A surface that mixes charged side chains, exposed backbone and small nonpolar patches poses a chemical problem: a binder must cover the nonpolar parts while compensating the polar groups that it separates from water. The target here, a bacterial cupin domain-containing protein, presents such a site, built mostly from loops.

Target sequence: MRVTRFYTTAQGGSAFDDVDIPVSIVSPDAWGNELRTSESFASPAVRVFEAPVGAFQDWHNAPRRQLCIMMQGIWEIGTTDGQKRRWEPGEPFLPDDVDGKGHTSEVIEGPVRMVFVPLPDDLDLEAWRAGGGKATDE

Starting sequence of the 77-residue minibinder: MKRVSNDDLFDRLARLSDDFPPDERKSFLRSLRSTIRFLAKESGSTDGYISEEVADDARRRMAIIWIQYAPAGATLQ

Predicted structure:
């Protein structure tokens, strides 16, 4: 499953890249369906977040690496290299800029609702990096 | 003109997490330490003190982060 991540660059800024969460465990069921799962990841706390129309959060960090899943509205993240990305309902993204300058956040179409799923601190996100994805320190 | 001690700022903002479960508190305090370290570095501070404007930036950043940790019944001060 391809997910856009934003991370801290070597220069202390922020940037976007892509990661692929493996959904590679194949389990046939009794009806002949080929079901696929990821490996299981522990999460210490799942949280629902809501932001009102017009909300803006100036430069800040991800509190921890986490999977965020859009449920409602349009959410925009800006990085220090001047890029901006938007997410709509059903789309995941992965905040990982736990230090450095961080990112900006803005409600483009509100209200926004999303689910935060913290990931384990020892999870190796580098093992998920797409070989052809935009994965640089810029 | 007033300068804020990095250690005093840390101690004051750490209180926002006094009621967190221990693993959540540890994660919050790590974010707080990283935030103060980054802002001190960006402002050119090397003596353990920052301006009130830089300290206000740290407070705003930590208020945004705090929302993602706050347990039931907690309020932002």
């Amino acid at each position: 499953m391809r997910v856009t991540r934003f991370y801290t660059t070597a220069q202390g800024g922020s940037a976007f890249d892509d990661v692929d969460i493996p959904v590679s465990i194949v389990s046939p069921d009794a009806w002949g369906n080929e079901l696929r799962t990821s490996e299981s990841f522990a999460s210490p706390a799942v949280r629902v977040f809501e932001a009102p129309v017009g909300a803006f959060q100036d430069w800040h960090n991800a509190p921890r690496r986490q999977l965020c899943i859009m449920m409602q509205g349009i959410w925009e993240i800006g990085t220090t290299d001047g890029q901006k990305r938007r997410w709509e309902p059903g789309e995941p993204f992965l905040p990982d800029d736990v230090d450095g300058k961080g990112h900006t956040s803005e409600v483009i179409e509100g209200p926004v609702r999303m689910v935060f799923v913290p990931l384990p601190d020892d999870l190796d996100l580098e093992a998920w990096r797409a070989g052809g994805g935009k994965a640089t320190d810029e | 003109m007033k300068r804020v001690s990095n250690d005093d700022l840390f101690d004051r903002l750490a209180r926002l997490s006094d009621d967190f479960p221990p693993d959540e508190r540890k994660s919050f305090l790590r974010s707080l330490r990283s935030t103060i370290r980054f802002l001190a570095k960006e402002s050119g501070s090397t003596d353990g003190y920052i301006s009130e404007e830089v300290a206000d930036d740290a407070r705003r950043r930590m208020a945004i982060i705090w929302i993602q940790y706050a347990p039931a019944g907690a309020t932002l001060q």

The binder meets the target mainly through its second and third helices. Helix 2 reaches target Arg64, Asp121 and the loop containing Gly100 and Lys101, while helix 3 lies against target His60, Pro63 and Phe116. All structures and outcomes described here come from computational prediction and assessment of the interface, not from measurement. Each candidate is compared with the parent sequence, meaning the best design up to that point, and all edits are in the binder.

## Candidate 1: position 38

Changing phenylalanine 38 to asparagine is predicted to be strongly deleterious. In the parent sequence, this helix 2 ring rests against target Gly100 and Lys101. The variant cannot be placed reliably on the target, but a short, polar amide is plausibly a poor substitute for a broad ring covering that loop.

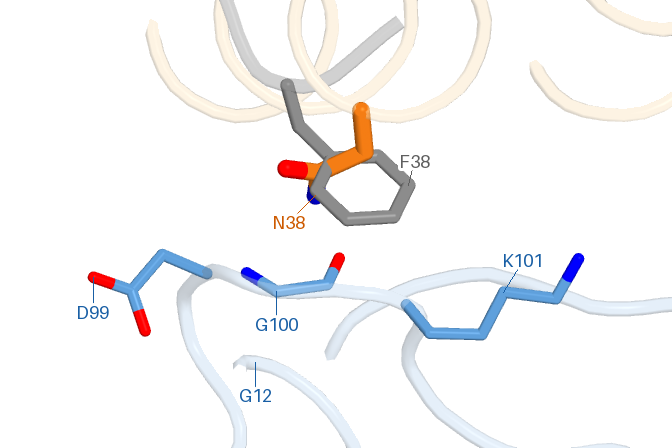
Phenylalanine 38 to asparagine near target Gly12, Asp99, Gly100 and Lys101, with the old side chain gray, the new one orange and target residues blue. Here and below, any dashes link polar atoms that lie close in one sampled model; the text counts only contacts that most of the models share.

## Candidate 2: positions 24 and 35

With glutamate 24 to lysine and threonine 35 to arginine, both in helix 2, the candidate scores far below the parent sequence. Binder Glu24 originally forms a salt bridge with target Arg64, and binder Thr35 grazes target Asn61. Charge repulsion and crowding are both possible, but no dependable binding geometry emerges and the two effects cannot be separated here.

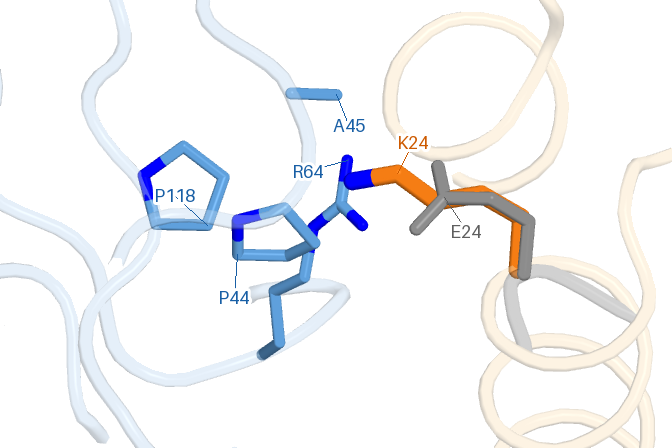
Glutamate 24 to lysine, overlaid on the parent's pose, near target Pro44, Ala45, Arg64 and Pro118.

## Candidate 3: positions 24 and 30

Combining glutamate 24 to aspartate with arginine 30 to histidine is predicted to be neutral. The shorter acid keeps the salt bridge to target Arg64. Binder His30 has no steady partner, whereas Arg30 pairs with target Asp121, and binder Gln68 loses a backbone hydrogen bond to target Arg64. The Asp121 pairing therefore appears dispensable.

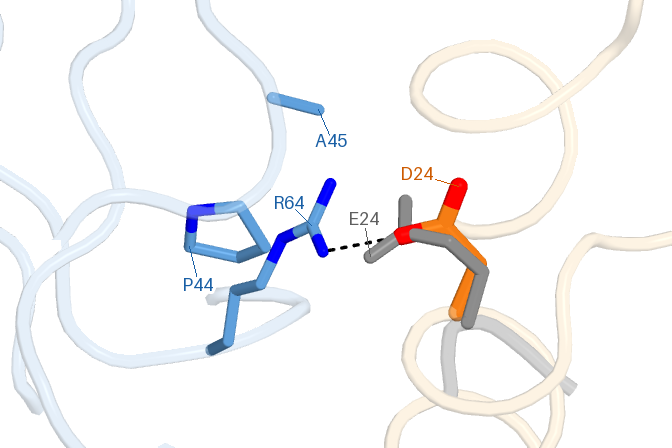
Glutamate 24 to aspartate beside target Pro44, Ala45 and Arg64.

## Candidate 4: position 24

On its own, glutamate 24 to aspartate leaves predicted affinity about the same. The new carboxylate pairs with target Arg47 as well as Arg64, while binder Gln68 again loses its backbone hydrogen bond to target Arg64. Either acid seems to suit this basic patch, and the parent sequence retains glutamate.

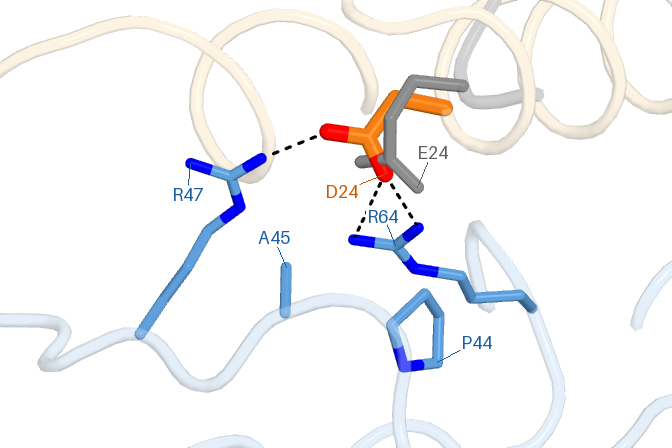
Glutamate 24 to aspartate with target Pro44, Ala45, Arg47 and Arg64.

## Candidate 5: positions 61 and 67

The helix 3 edits arginine 61 to lysine and isoleucine 67 to aspartate are together predicted to destabilize the complex severely. Binder Arg61 lies against target Trp59 and His60 and hydrogen bonds to the backbone of target Lys101, while binder Ile67 only brushes target Arg47. Lysine may fail to replace arginine's flat guanidinium group, but the variant's placement is uncertain and either edit could be responsible.

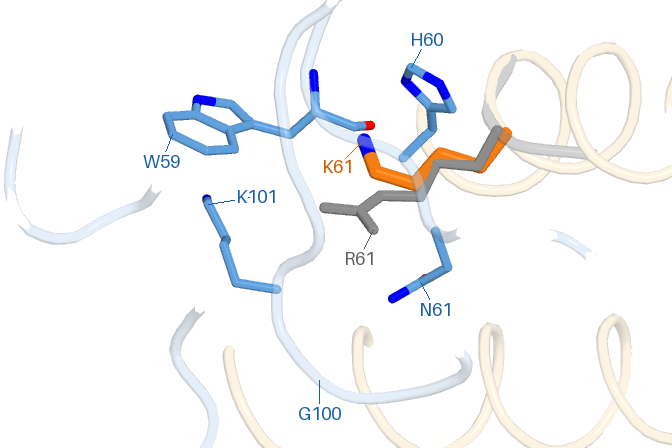
Arginine 61 to lysine, overlaid on the parent's pose, near target Trp59, His60 and Lys101.

## Candidate 6: positions 38 and 68

Predicted affinity is much lower with phenylalanine 38 to aspartate and glutamine 68 to tyrosine. Binder Gln68, in helix 3, fits against target Pro63 and Phe116 and hydrogen bonds to target Gln66. Tyrosine may be too large there, and aspartate removes the ring covering target Gly100 and Lys101. Without a trustworthy model of the complex, both explanations remain open.

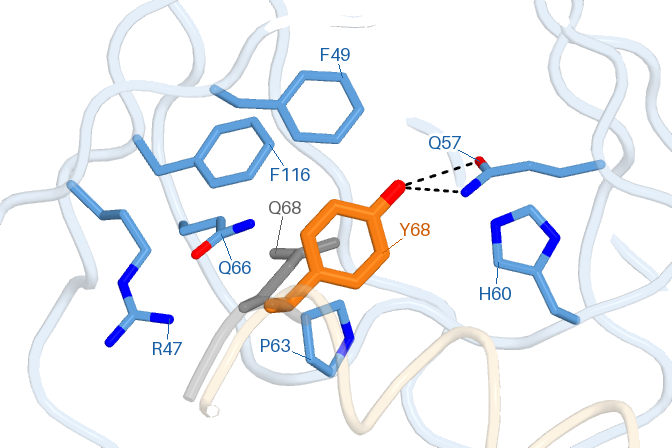
Glutamine 68 to tyrosine among target Arg47, Phe49, Pro63, Gln66 and Phe116.

## Candidate 7: position 35

Threonine 35 to phenylalanine is predicted to diminish binding sharply. The original helix 2 residue makes only glancing contact with target Asn61, and the variant has no well-defined bound position, so contacts do not explain the loss. One possibility is that there is no room here for an aromatic ring.

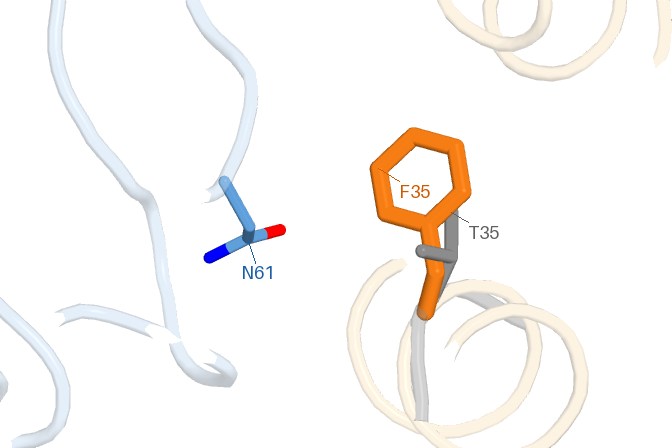
Threonine 35 to phenylalanine, overlaid on the parent's pose, beside target Asn61.

## Candidate 8: position 65

The candidate carrying isoleucine 65 to arginine scores far below the parent sequence. Binder Ile65, in helix 3, sits against the nonpolar ring of target Pro63. The new contacts cannot be assigned with confidence, but a long, charged side chain probably fits poorly where a compact hydrocarbon meets proline.

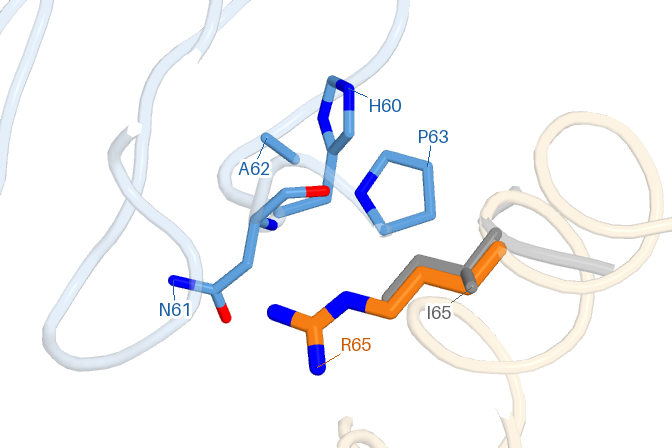
Isoleucine 65 to arginine, overlaid on the parent's pose, near target His60, Asn61, Ala62 and Pro63.

## Candidate 9: position 69

Tyrosine 69 to leucine, at the end of helix 3, is predicted to be beneficial. Leucine preserves the packing against target Pro63 and Arg64, although this model lacks tyrosine's hydrogen bond to the Pro63 backbone and the backbone bond to target Arg47. Elsewhere, binder Glu24 and Ser27 settle against target Arg64 and binder Ser34 meets target Asp99, while binder Arg61 and Gln68 give up some contact. The smaller side chain may let helix 2 sit closer. This candidate becomes the parent sequence.

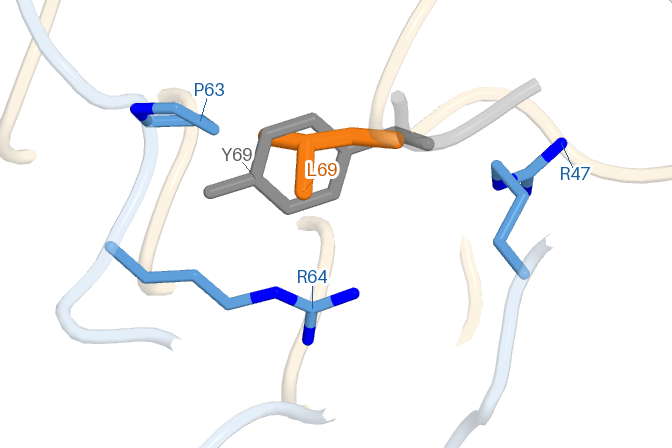
Tyrosine 69 to leucine beside target Arg47, Pro63 and Arg64.

## Candidate 10: position 34

Serine 34 to arginine is predicted to boost binding. From helix 2, serine touches only target Asp99, whereas arginine extends across Val98 as well. The longer side chain probably helps by covering more of this loop. Its charge may also suit the nearby aspartate, although no salt bridge is seen. The edit is carried forward with Leu69.

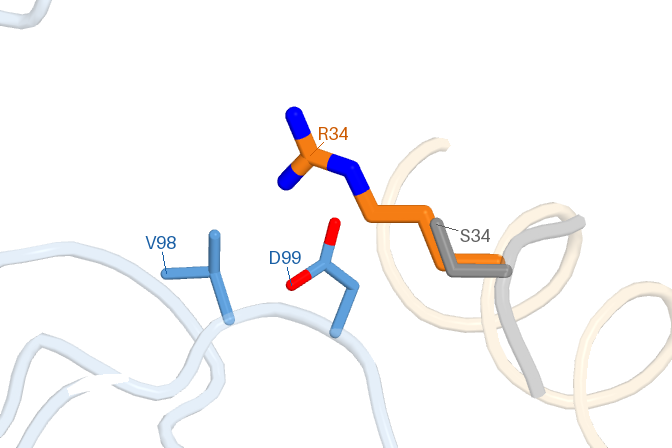
Serine 34 to arginine beside target Val98 and Asp99.

## Candidate 11: position 24

As a single edit, glutamate 24 to lysine gives a much lower predicted affinity. The salt bridge to target Arg64 is replaced by a positive charge close to target Arg47 and Arg64, which suggests repulsion. Binder Asp23 takes over the pairing with Arg64, evidently without making up the difference, and binder Leu69 loses a backbone hydrogen bond to target Arg47 that is present in the current parent.

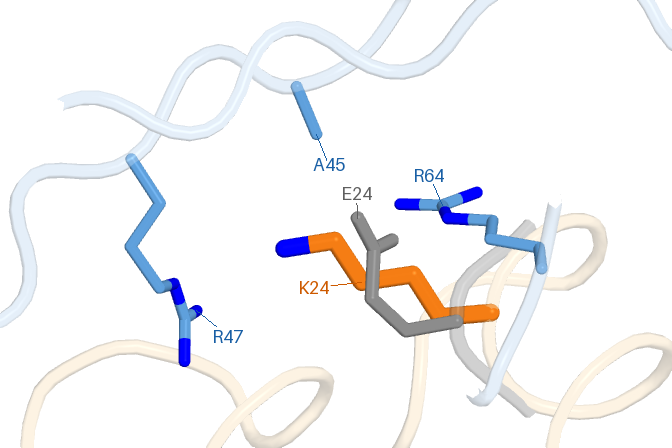
Glutamate 24 to lysine near target Ala45, Arg47 and Arg64.

## Candidate 12: position 68

Glutamine 68 to leucine is predicted to be deleterious. Leucine keeps the backbone hydrogen bond to target Arg47, stays against target Pro63 and Phe116, and also reaches target Phe49. It cannot, however, hydrogen bond to target Gln66. That polar partnership appears to be worth more than the added nonpolar contact.

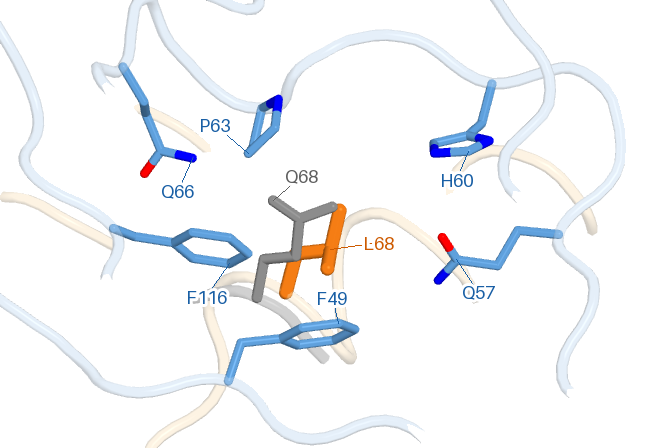
Glutamine 68 to leucine among target Phe49, Pro63, Gln66 and Phe116.

## Candidate 13: position 24

With glutamate 24 to tryptophan, the candidate scores below the parent sequence. The indole lies against target Ala45 and Pro118 instead of engaging target Arg64, which again pairs with binder Asp23. The variants at this position are consistent with a preference set by charge: another acid is tolerated, a neutral ring costs something, and a base costs much more.

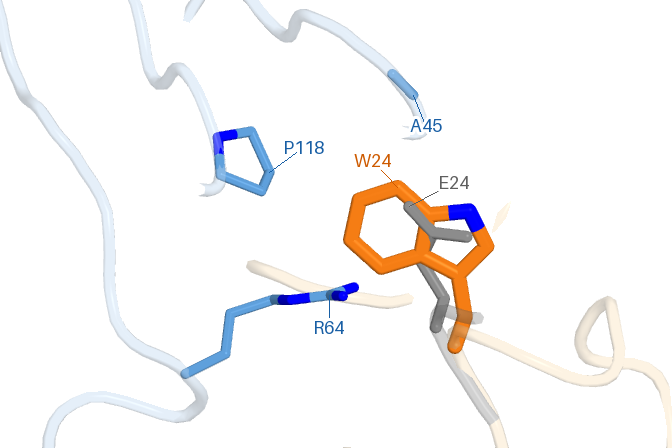
Glutamate 24 to tryptophan with target Ala45, Arg64 and Pro118.

## Candidate 14: positions 27 and 63

Serine 27 to valine and alanine 63 to aspartate are jointly predicted to stabilize the complex. In helix 2, serine contacts target Arg64, and the nonpolar valine covers target Pro63 too. Binder position 63, in helix 3, has no steady target contact before or after, and binder Asp23 and Glu24 lose some packing. Valine is the more obvious contributor, but neither edit is tested alone. Both enter the parent sequence.

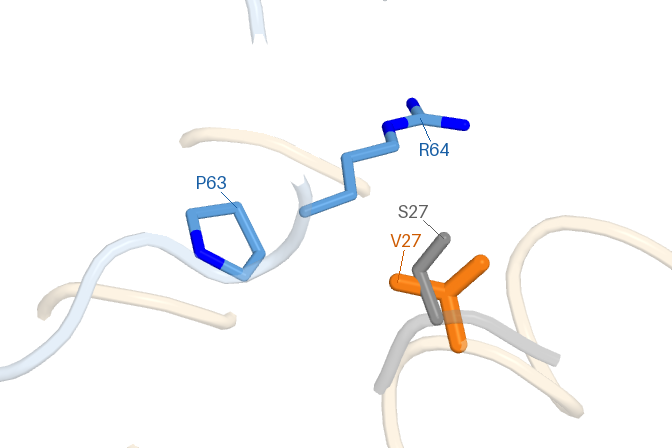
Serine 27 to valine beside target Pro63 and Arg64.

## Candidate 15: positions 30 and 34

The combination of arginine 30 to lysine and arginine 34 to lysine scores about level with the parent sequence. Binder Lys30 loses the salt bridge to target Asp121, and binder Lys34 keeps contact with target Asp99 but not Val98. The bridge again seems to matter little, and position 34 may accept either long, basic side chain. Neither edit is retained.

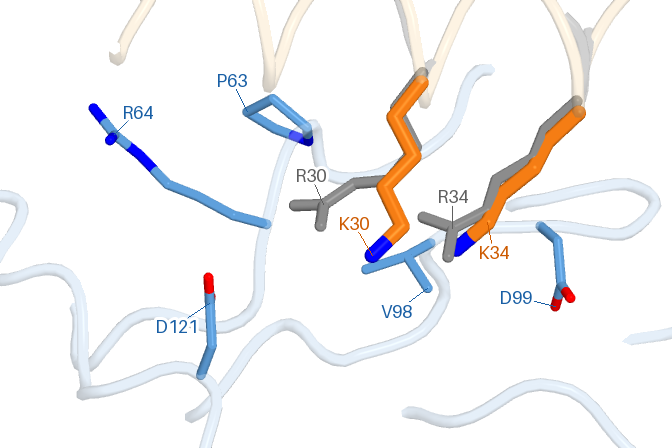
Arginine 34 to lysine and arginine 30 to lysine, with target Pro63, Arg64, Val98, Asp99 and Asp121.

## Candidate 16: position 61

Arginine 61 to methionine is predicted to diminish binding. Arginine packs against target Trp59 and His60 and hydrogen bonds to the backbone of target Lys101, whereas methionine only skims these residues. Those interactions apparently outweigh any repulsion between the arginine and the nearby Lys101 side chain.

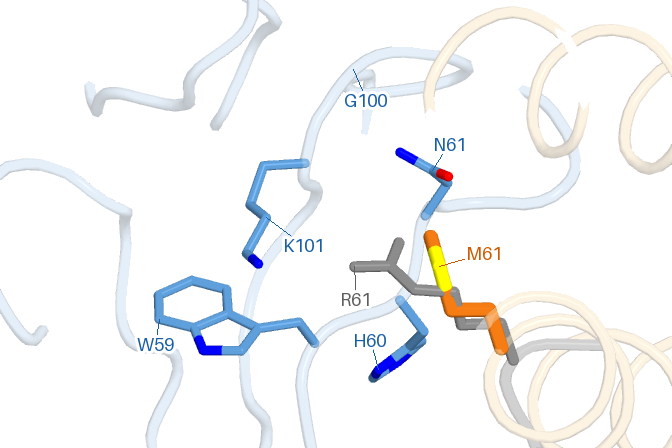
Arginine 61 to methionine near target Trp59, His60, Asn61 and Lys101.

## Candidate 17: position 38

Predicted affinity is lower with phenylalanine 38 to glutamate. Glutamate still lies along target Gly100 and Lys101, but forms no salt bridge with the lysine. Binder Arg61 also shifts its hydrogen bond from the backbone of target Lys101 to that of target Trp59. The ring may thus both cover the loop and help to position Arg61.

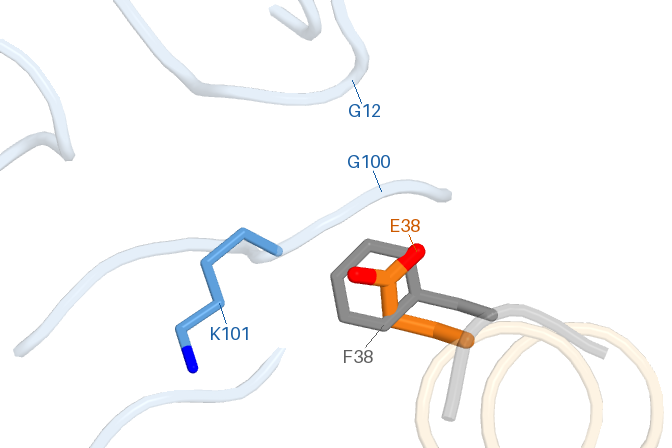
Phenylalanine 38 to glutamate beside target Gly12, Gly100 and Lys101.

## Candidate 18: position 38

Phenylalanine 38 to glutamine is predicted to destabilize the complex greatly. Contact with target Gly100 and Lys101 persists, but binder Arg61 loses its hydrogen bond to the Lys101 backbone, this time with no replacement. That may be why glutamine fares worse than the similarly sized glutamate.

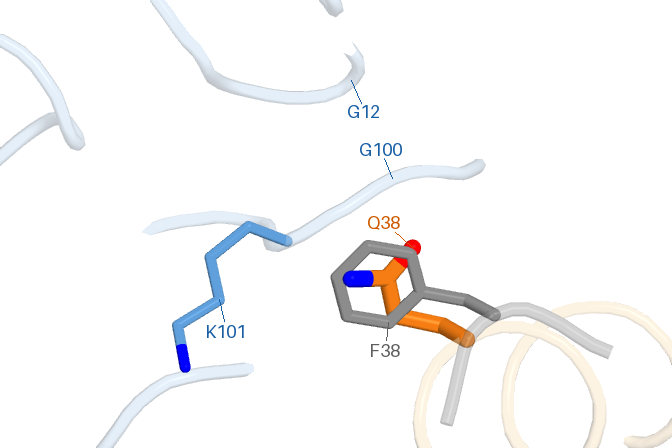
Phenylalanine 38 to glutamine beside target Gly12, Gly100 and Lys101.

## Candidate 19: position 69

Leucine 69 to glutamate is predicted to be highly deleterious. Glutamate stays against target Pro63 and gains a salt bridge to target Arg64, but the backbone hydrogen bond to target Arg47 disappears and binder Glu24 loses its own bridge to Arg64. The two acids probably compete for the same partner, while the edit places a charge on a nonpolar patch.

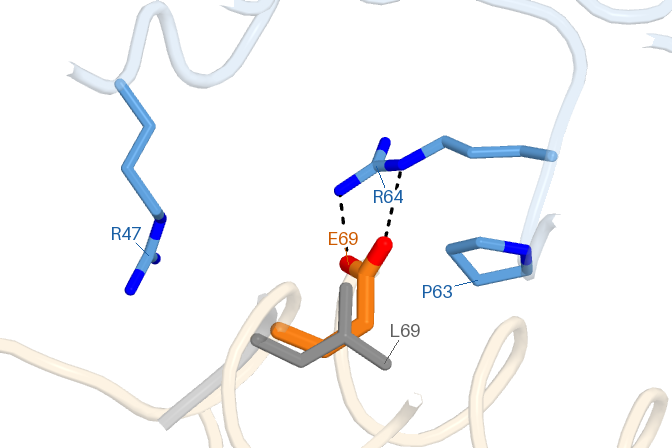
Leucine 69 to glutamate near target Arg47, Pro63 and Arg64.

## The resulting design and the preferences of the site

The best design overall is candidate 14, which scores far above the starting sequence. It carries tyrosine 69 to leucine, serine 34 to arginine, serine 27 to valine and alanine 63 to aspartate.

Final sequence: MKRVSNDDLFDRLARLSDDFPPDERKVFLRSLRRTIRFLAKESGSTDGYISEEVADDARRRMDIIWIQLAPAGATLQ

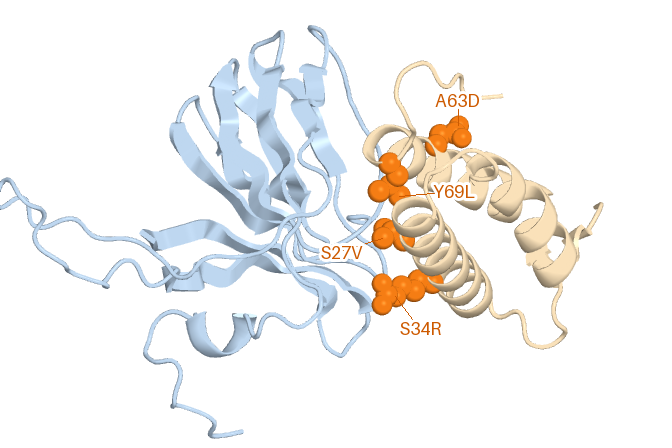
The final complex, with the target pale blue, the binder pale orange and side chains that differ from the start shown as orange spheres.

The predictions favor compact, nonpolar side chains around target Pro63, supplied by binder Ile65, Leu69 and probably Val27. Beside this cluster they favor specific polar partners: an acid at binder position 24 for target Arg64, and glutamine at 68 for target Gln66. The binder backbone from Gln68 to Ala70 adds hydrogen bonding to target Arg47.

Along the target loop from Val98 to Lys101, the predictions favor phenylalanine at binder position 38, a long, basic side chain at 34, and arginine at 61, which links that loop to target Trp59 and His60. Binder position 30 is more permissive, despite its salt bridge.

The changes to avoid in the binder, according to these models, are loss or reversal of the negative charge at 24, polar replacements at 38, charged residues at 65 or 69, a bulky ring at 35, and nonpolar substitutes for the hydrogen-bonding side chains at 61 and 68.